Substitutions in a minibinder against a BadM/Rrf2 family regulator

The target was a BadM/Rrf2 family transcriptional regulator from Hyphomicrobiales.

Target sequence: MRLTVQTDYALRILMALAACHPEHLSVSAMAERFNVSGNHLMKTAQTLIRNGFAVAVRGRGGGIRLARPASDIVVADVVRAVEPDFAIVECFQRAGCCFLPGCRLKSLLAEARSSFLATLAGETLEGLVAGSKVPLPGDSRSAAE

Starting binder: GEKITRENILADGEPMKDGDDWYLFVLVVDYDGEIDLYKIPAPKDISDEEYDRKIDELLESLN

Every structure and outcome here reflects how a prediction model saw the interface, and none was measured in a laboratory.

1. The first candidate was K17Q+I35V+Y51Q. Binder K17 had grazed target G38, I35 had made backbone hydrogen bonds to target Q46 and R50, and Y51 had rested against target R60. It ranked worse than the start and could not be placed with confidence, leaving the three effects unseparated.

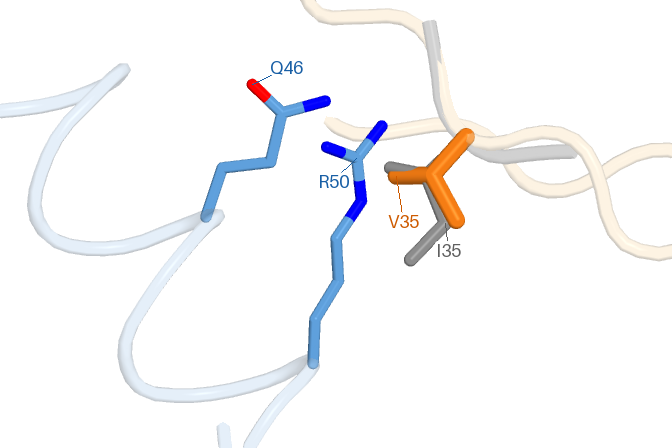
I35V, laid onto the earlier pose, with the old side chain gray, the new one orange and target Q46 and R50 blue. Only one of the repeated predictions is pictured each time, with dashes for its possible hydrogen bonds; some don't hold up in repeat predictions, and the text doesn't count them.

2. L27K replaced a binder strand leucine that lay against M42 and Q46 on a target helix. The modelled interface deteriorated sharply, with no reliable pose. Burying a charge beside methionine was probably costly.

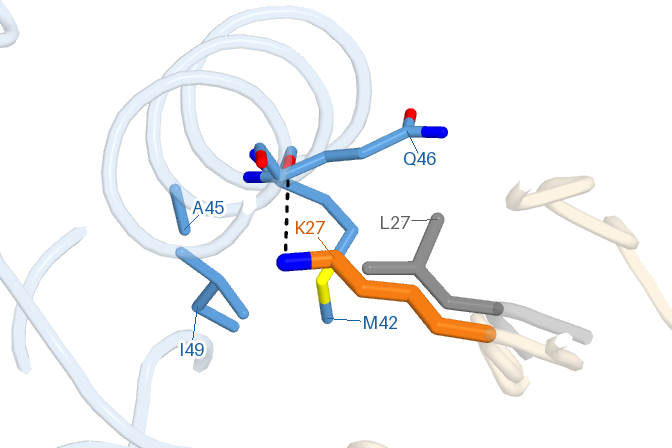
L27K with target M42, A45, Q46 and I49.

3. I46Y changed a binder loop residue whose backbone hydrogen-bonded to target R60. It was predicted to weaken binding, and the docking became uncertain. Tyrosine offers the same backbone, so its bulk may have shifted the loop.

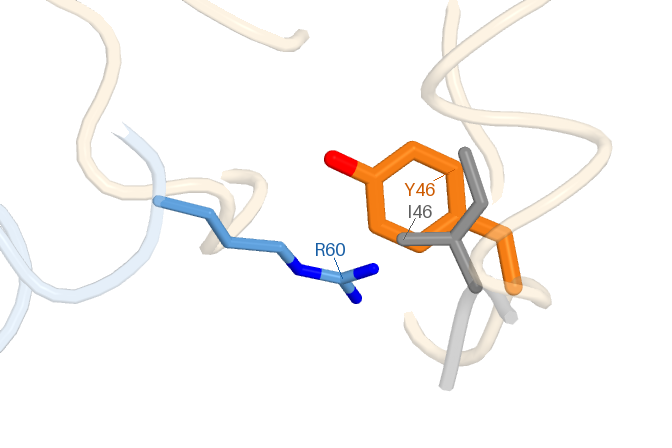
I46Y beside target R60.

4. Binder E14, which leaned on target R60 and formed a salt bridge with it, was substituted in E14M. This candidate ranked worse and had no dependable pose, plausibly because neutral methionine cannot pair with arginine's charge.

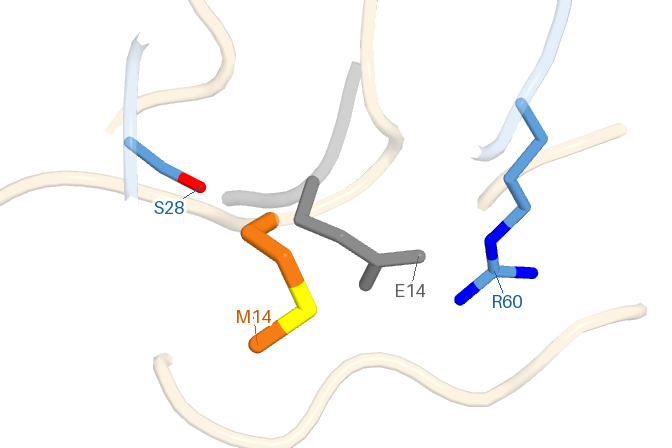
E14M with target S28 and R60.

5. E14D shortened that same partner of target R60 by one methylene. The modelled interface improved, and this became the current lead. D14 kept the salt bridge without the packing, while binder L10 and M16 gained contact with target I49 and A31, respectively, and binder L37 lost target K43. The shorter acid perhaps held the charge pair while letting neighbouring strands settle better.

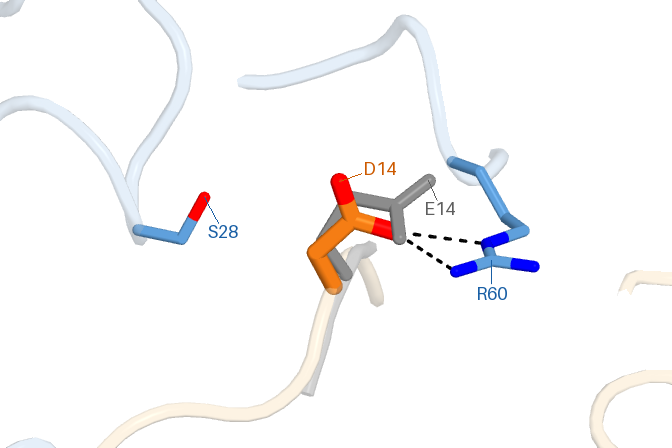
E14D with target S28 and R60.

6. F25L removed a binder ring that covered target G38, N39 and M42. The candidate ranked far worse than the current lead, and its placement was unresolved. Glycine leaves a flat patch on a helix, which a ring probably covers better than branched leucine.

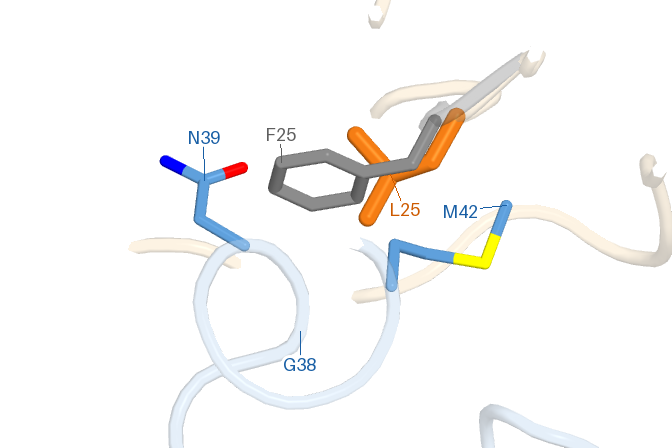
F25L with target G38, N39 and M42.

7. D14F put a ring in place of the binder aspartate paired with target R60. Predicted binding weakened greatly. F14 only brushed target S28, and although binder D12 found hydrogen bonds to target S26 and S28, binder R6 and I9 lost target R58. As with methionine, the missing charge was the likely cause.

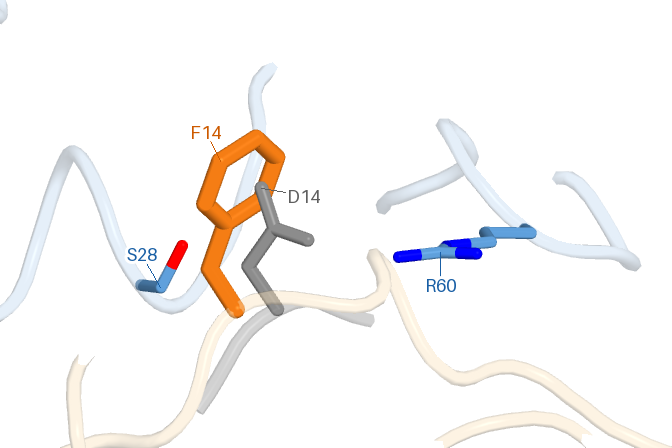
D14F with target S28 and R60.

8. Next came P15W+K17L+I35W. Binder P15 had skimmed target S28 and R60, K17 had shared a backbone hydrogen bond with target G38, and I35 had bonded through its backbone to target Q46 and R50. The result ranked far worse, with no trustworthy pose. Two tryptophans may have crowded the interface, though no substitution was isolated.

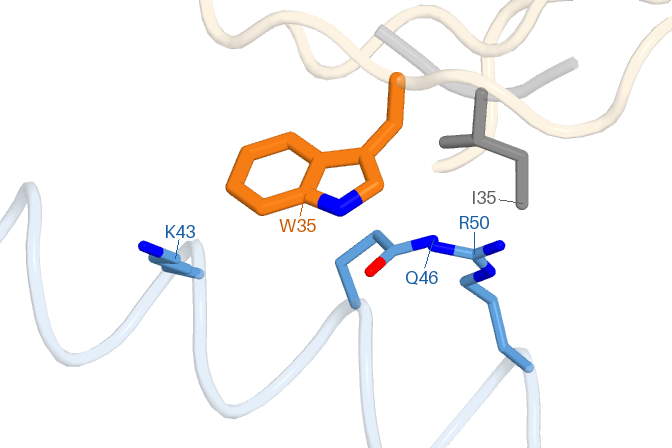
I35W with target K43, Q46 and R50.

9. E7R+I9S+L10E altered a binder stretch where E7 lightly met target R58, I9 lay against it, and L10 contacted target I49. The modelled interface deteriorated badly and lost any definite arrangement. Making two hydrophobic residues polar could explain this, as could placing a positive charge near target R58.

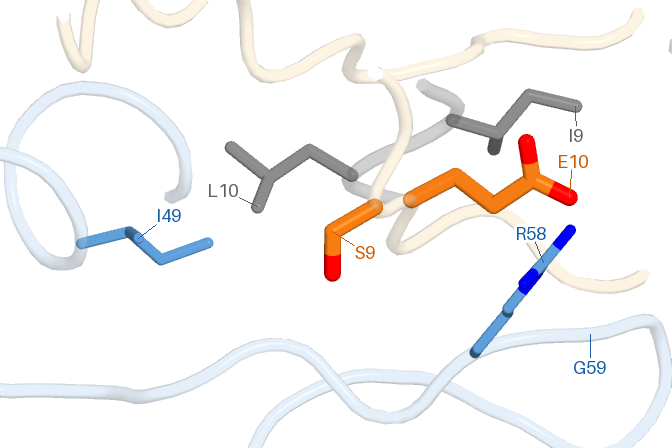
I9S+L10E with target I49, R58 and G59.

10. L27F enlarged the binder leucine facing target M42 and Q46. It was predicted to weaken binding severely, and no convincing pose emerged. Taken with lysine's result, this suggested that the site selects for size and shape as well as hydrophobicity.

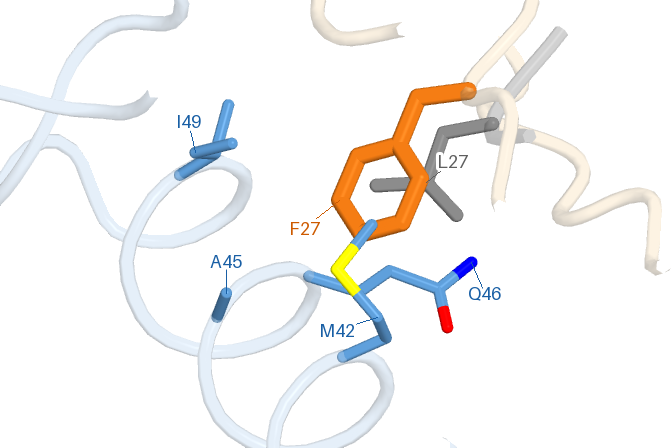
L27F with target M42, A45, Q46 and I49.

11. S47Q lengthened a binder loop residue whose backbone hydrogen-bonded to target R60. The ranking was essentially unchanged, so the current lead stayed. Q47 only grazed R60, and binder M16 lost target A31, which suggested that neither original contact was critical.

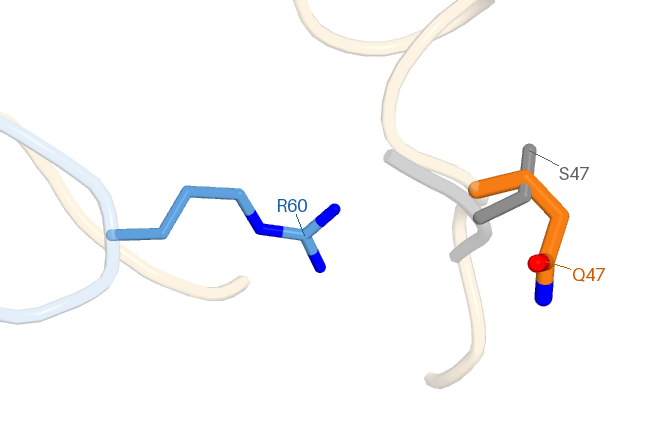
S47Q beside target R60.

12. I9L+D12G+L27I changed binder I9, which lay against target R58, D12, which hydrogen-bonded to the backbone of target G59, and L27, which met target M42 and Q46. The candidate ranked far worse. I27 kept those partners, but G12 now bonded to target S28, and binder K17 lost its backbone bond to target G38. A flexible glycine or a beta-branched isoleucine might have shifted the sheet.

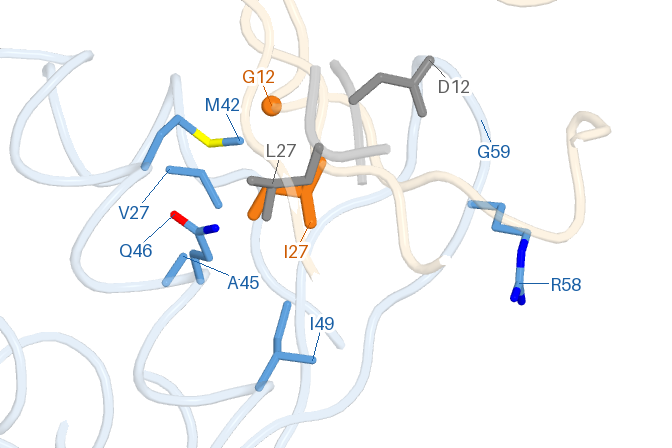
D12G+L27I with target V27, M42, Q46, R58 and G59.

13. In L10V+F25N+Y51W, the original binder residues had contacted target I49, the G38/N39/M42 patch and R60, respectively. Predicted binding fell steeply, and the binder's position was uncertain. Losing the F25 ring was a reasonable suspect given F25L, but the other substitutions could have contributed.

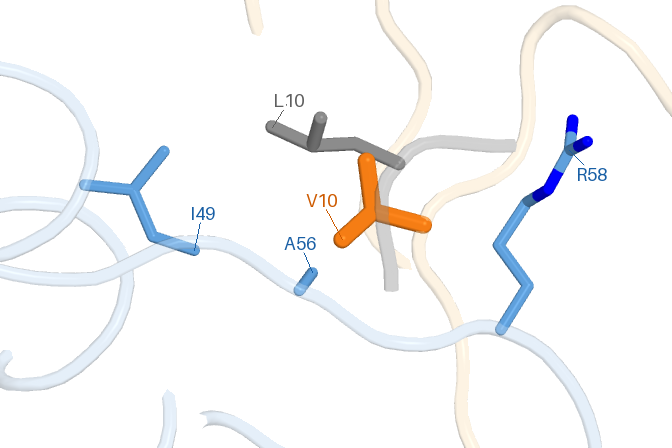
L10V, laid onto the earlier pose, with target I49, A56 and R58.

14. I9Y introduced an aromatic residue where the binder loop rested on target R58. The modelled interface deteriorated. Y9 made a backbone hydrogen bond to R58 and lay against target G59, while binder D12 lost its hold on G59. Tyrosine seemed to displace a useful neighbour, a loss that new packing between binder I35 and target I49 and R50 did not offset.

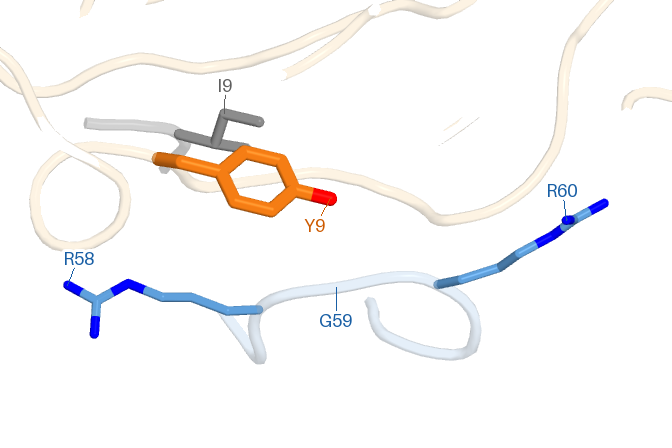
I9Y with target R58, G59 and R60.

15. D14E+F25T+K44Y involved the binder acid paired with target R60, the ring over target G38, N39 and M42, and a lysine without a steady target partner. It ranked far worse and could not be docked reliably. Both restoring glutamate and removing the ring probably hurt, judging from the earlier single substitutions.

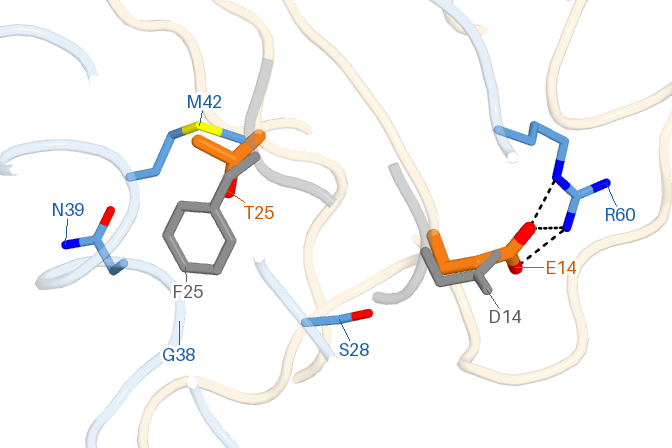
D14E+F25T with target S28, G38, N39, M42 and R60.

16. A11M+D12E+S61K followed. Binder A11 had scarcely reached target M42 and A56, D12 had hydrogen-bonded to target G59, and S61 had no lasting target contact. The combination was predicted to strengthen binding and became the current lead, retaining D14. M11 reached in among target V27, M42, A45, G63 and I64, E12 lay along target G59 and R60, and K61 remained unengaged. Binder R6 and I9 lost contacts with target R58. Filling a largely hydrophobic recess with methionine was an attractive explanation, but A11M was never tried alone.

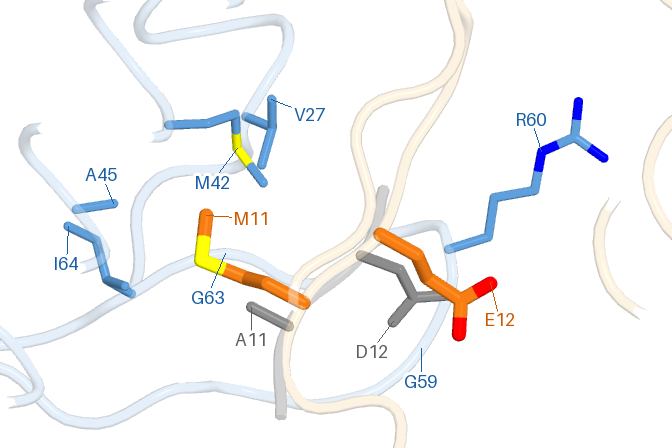
A11M+D12E with target V27, M42, A45, G59, R60, G63 and I64.

17. G13S added a small side chain to a binder loop glycine in marginal contact with target R60. This candidate ranked better and took over as the current lead. S13 itself only brushed target V27 and G61, but binder E12 gained backbone-to-backbone hydrogen bonds with target G61 and G62, and binder M11 exchanged target I64 for G62. Serine is less flexible than glycine and may have steadied the backbone for pairing with the target's glycine-rich loop.

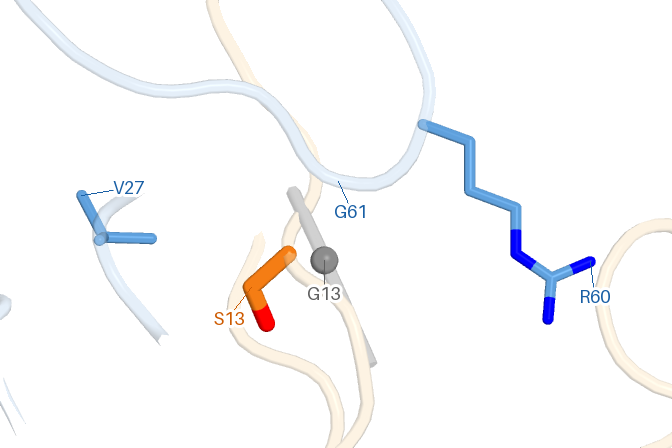
G13S with target V27, R60 and G61.

18. I9L substituted a binder residue that by now hardly contacted target R58. Predicted binding stayed about level, and the current lead was kept. L9 made a backbone hydrogen bond to R58, and the contacts did not explain why this brought no benefit.

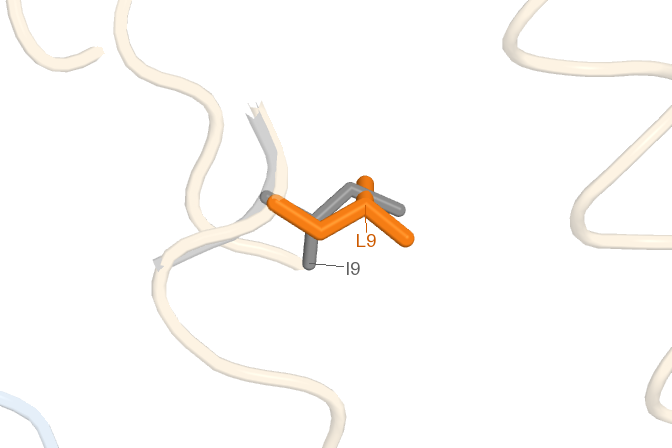
I9L, with no target residue near enough to be drawn.

The best design was candidate 17, carrying A11M+D12E+G13S+E14D+S61K. It ranked far better than the start, and its interface was predicted with confidence.

Final binder: GEKITRENILMESDPMKDGDDWYLFVLVVDYDGEIDLYKIPAPKDISDEEYDRKIDELLEKLN

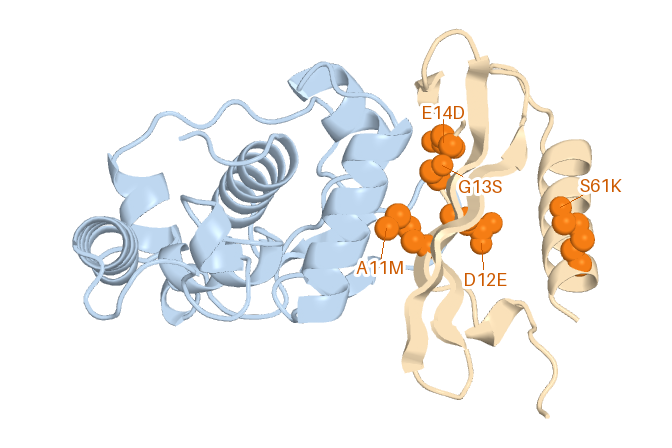
The whole final complex, with the target pale blue, the binder pale orange and side chains that differ from the start as orange spheres.

The predictions favored a binder that engaged both the target helix around M42 and the glycine-rich loop around R60. Against the helix, they preferred phenylalanine at binder position 25 and leucine at 27. Binder M16 and L37, never varied, added hydrophobic packing, and the backbones of binder K17 and I35 supplied hydrogen bonds.

At the loop, they favored an acid at binder position 14, preferably aspartate, joining binder D48 and Y51 around target R60. Serine was preferred to glycine at binder position 13. Binder M11 reaching toward target V27 and M42, and binder E12 lying along the loop, belonged to a favored combination whose parts were not separated.

The predictions argued against neutral hydrophobic residues at binder position 14, losing the ring at 25, lysine or phenylalanine at 27, and tyrosine at 9 or 46.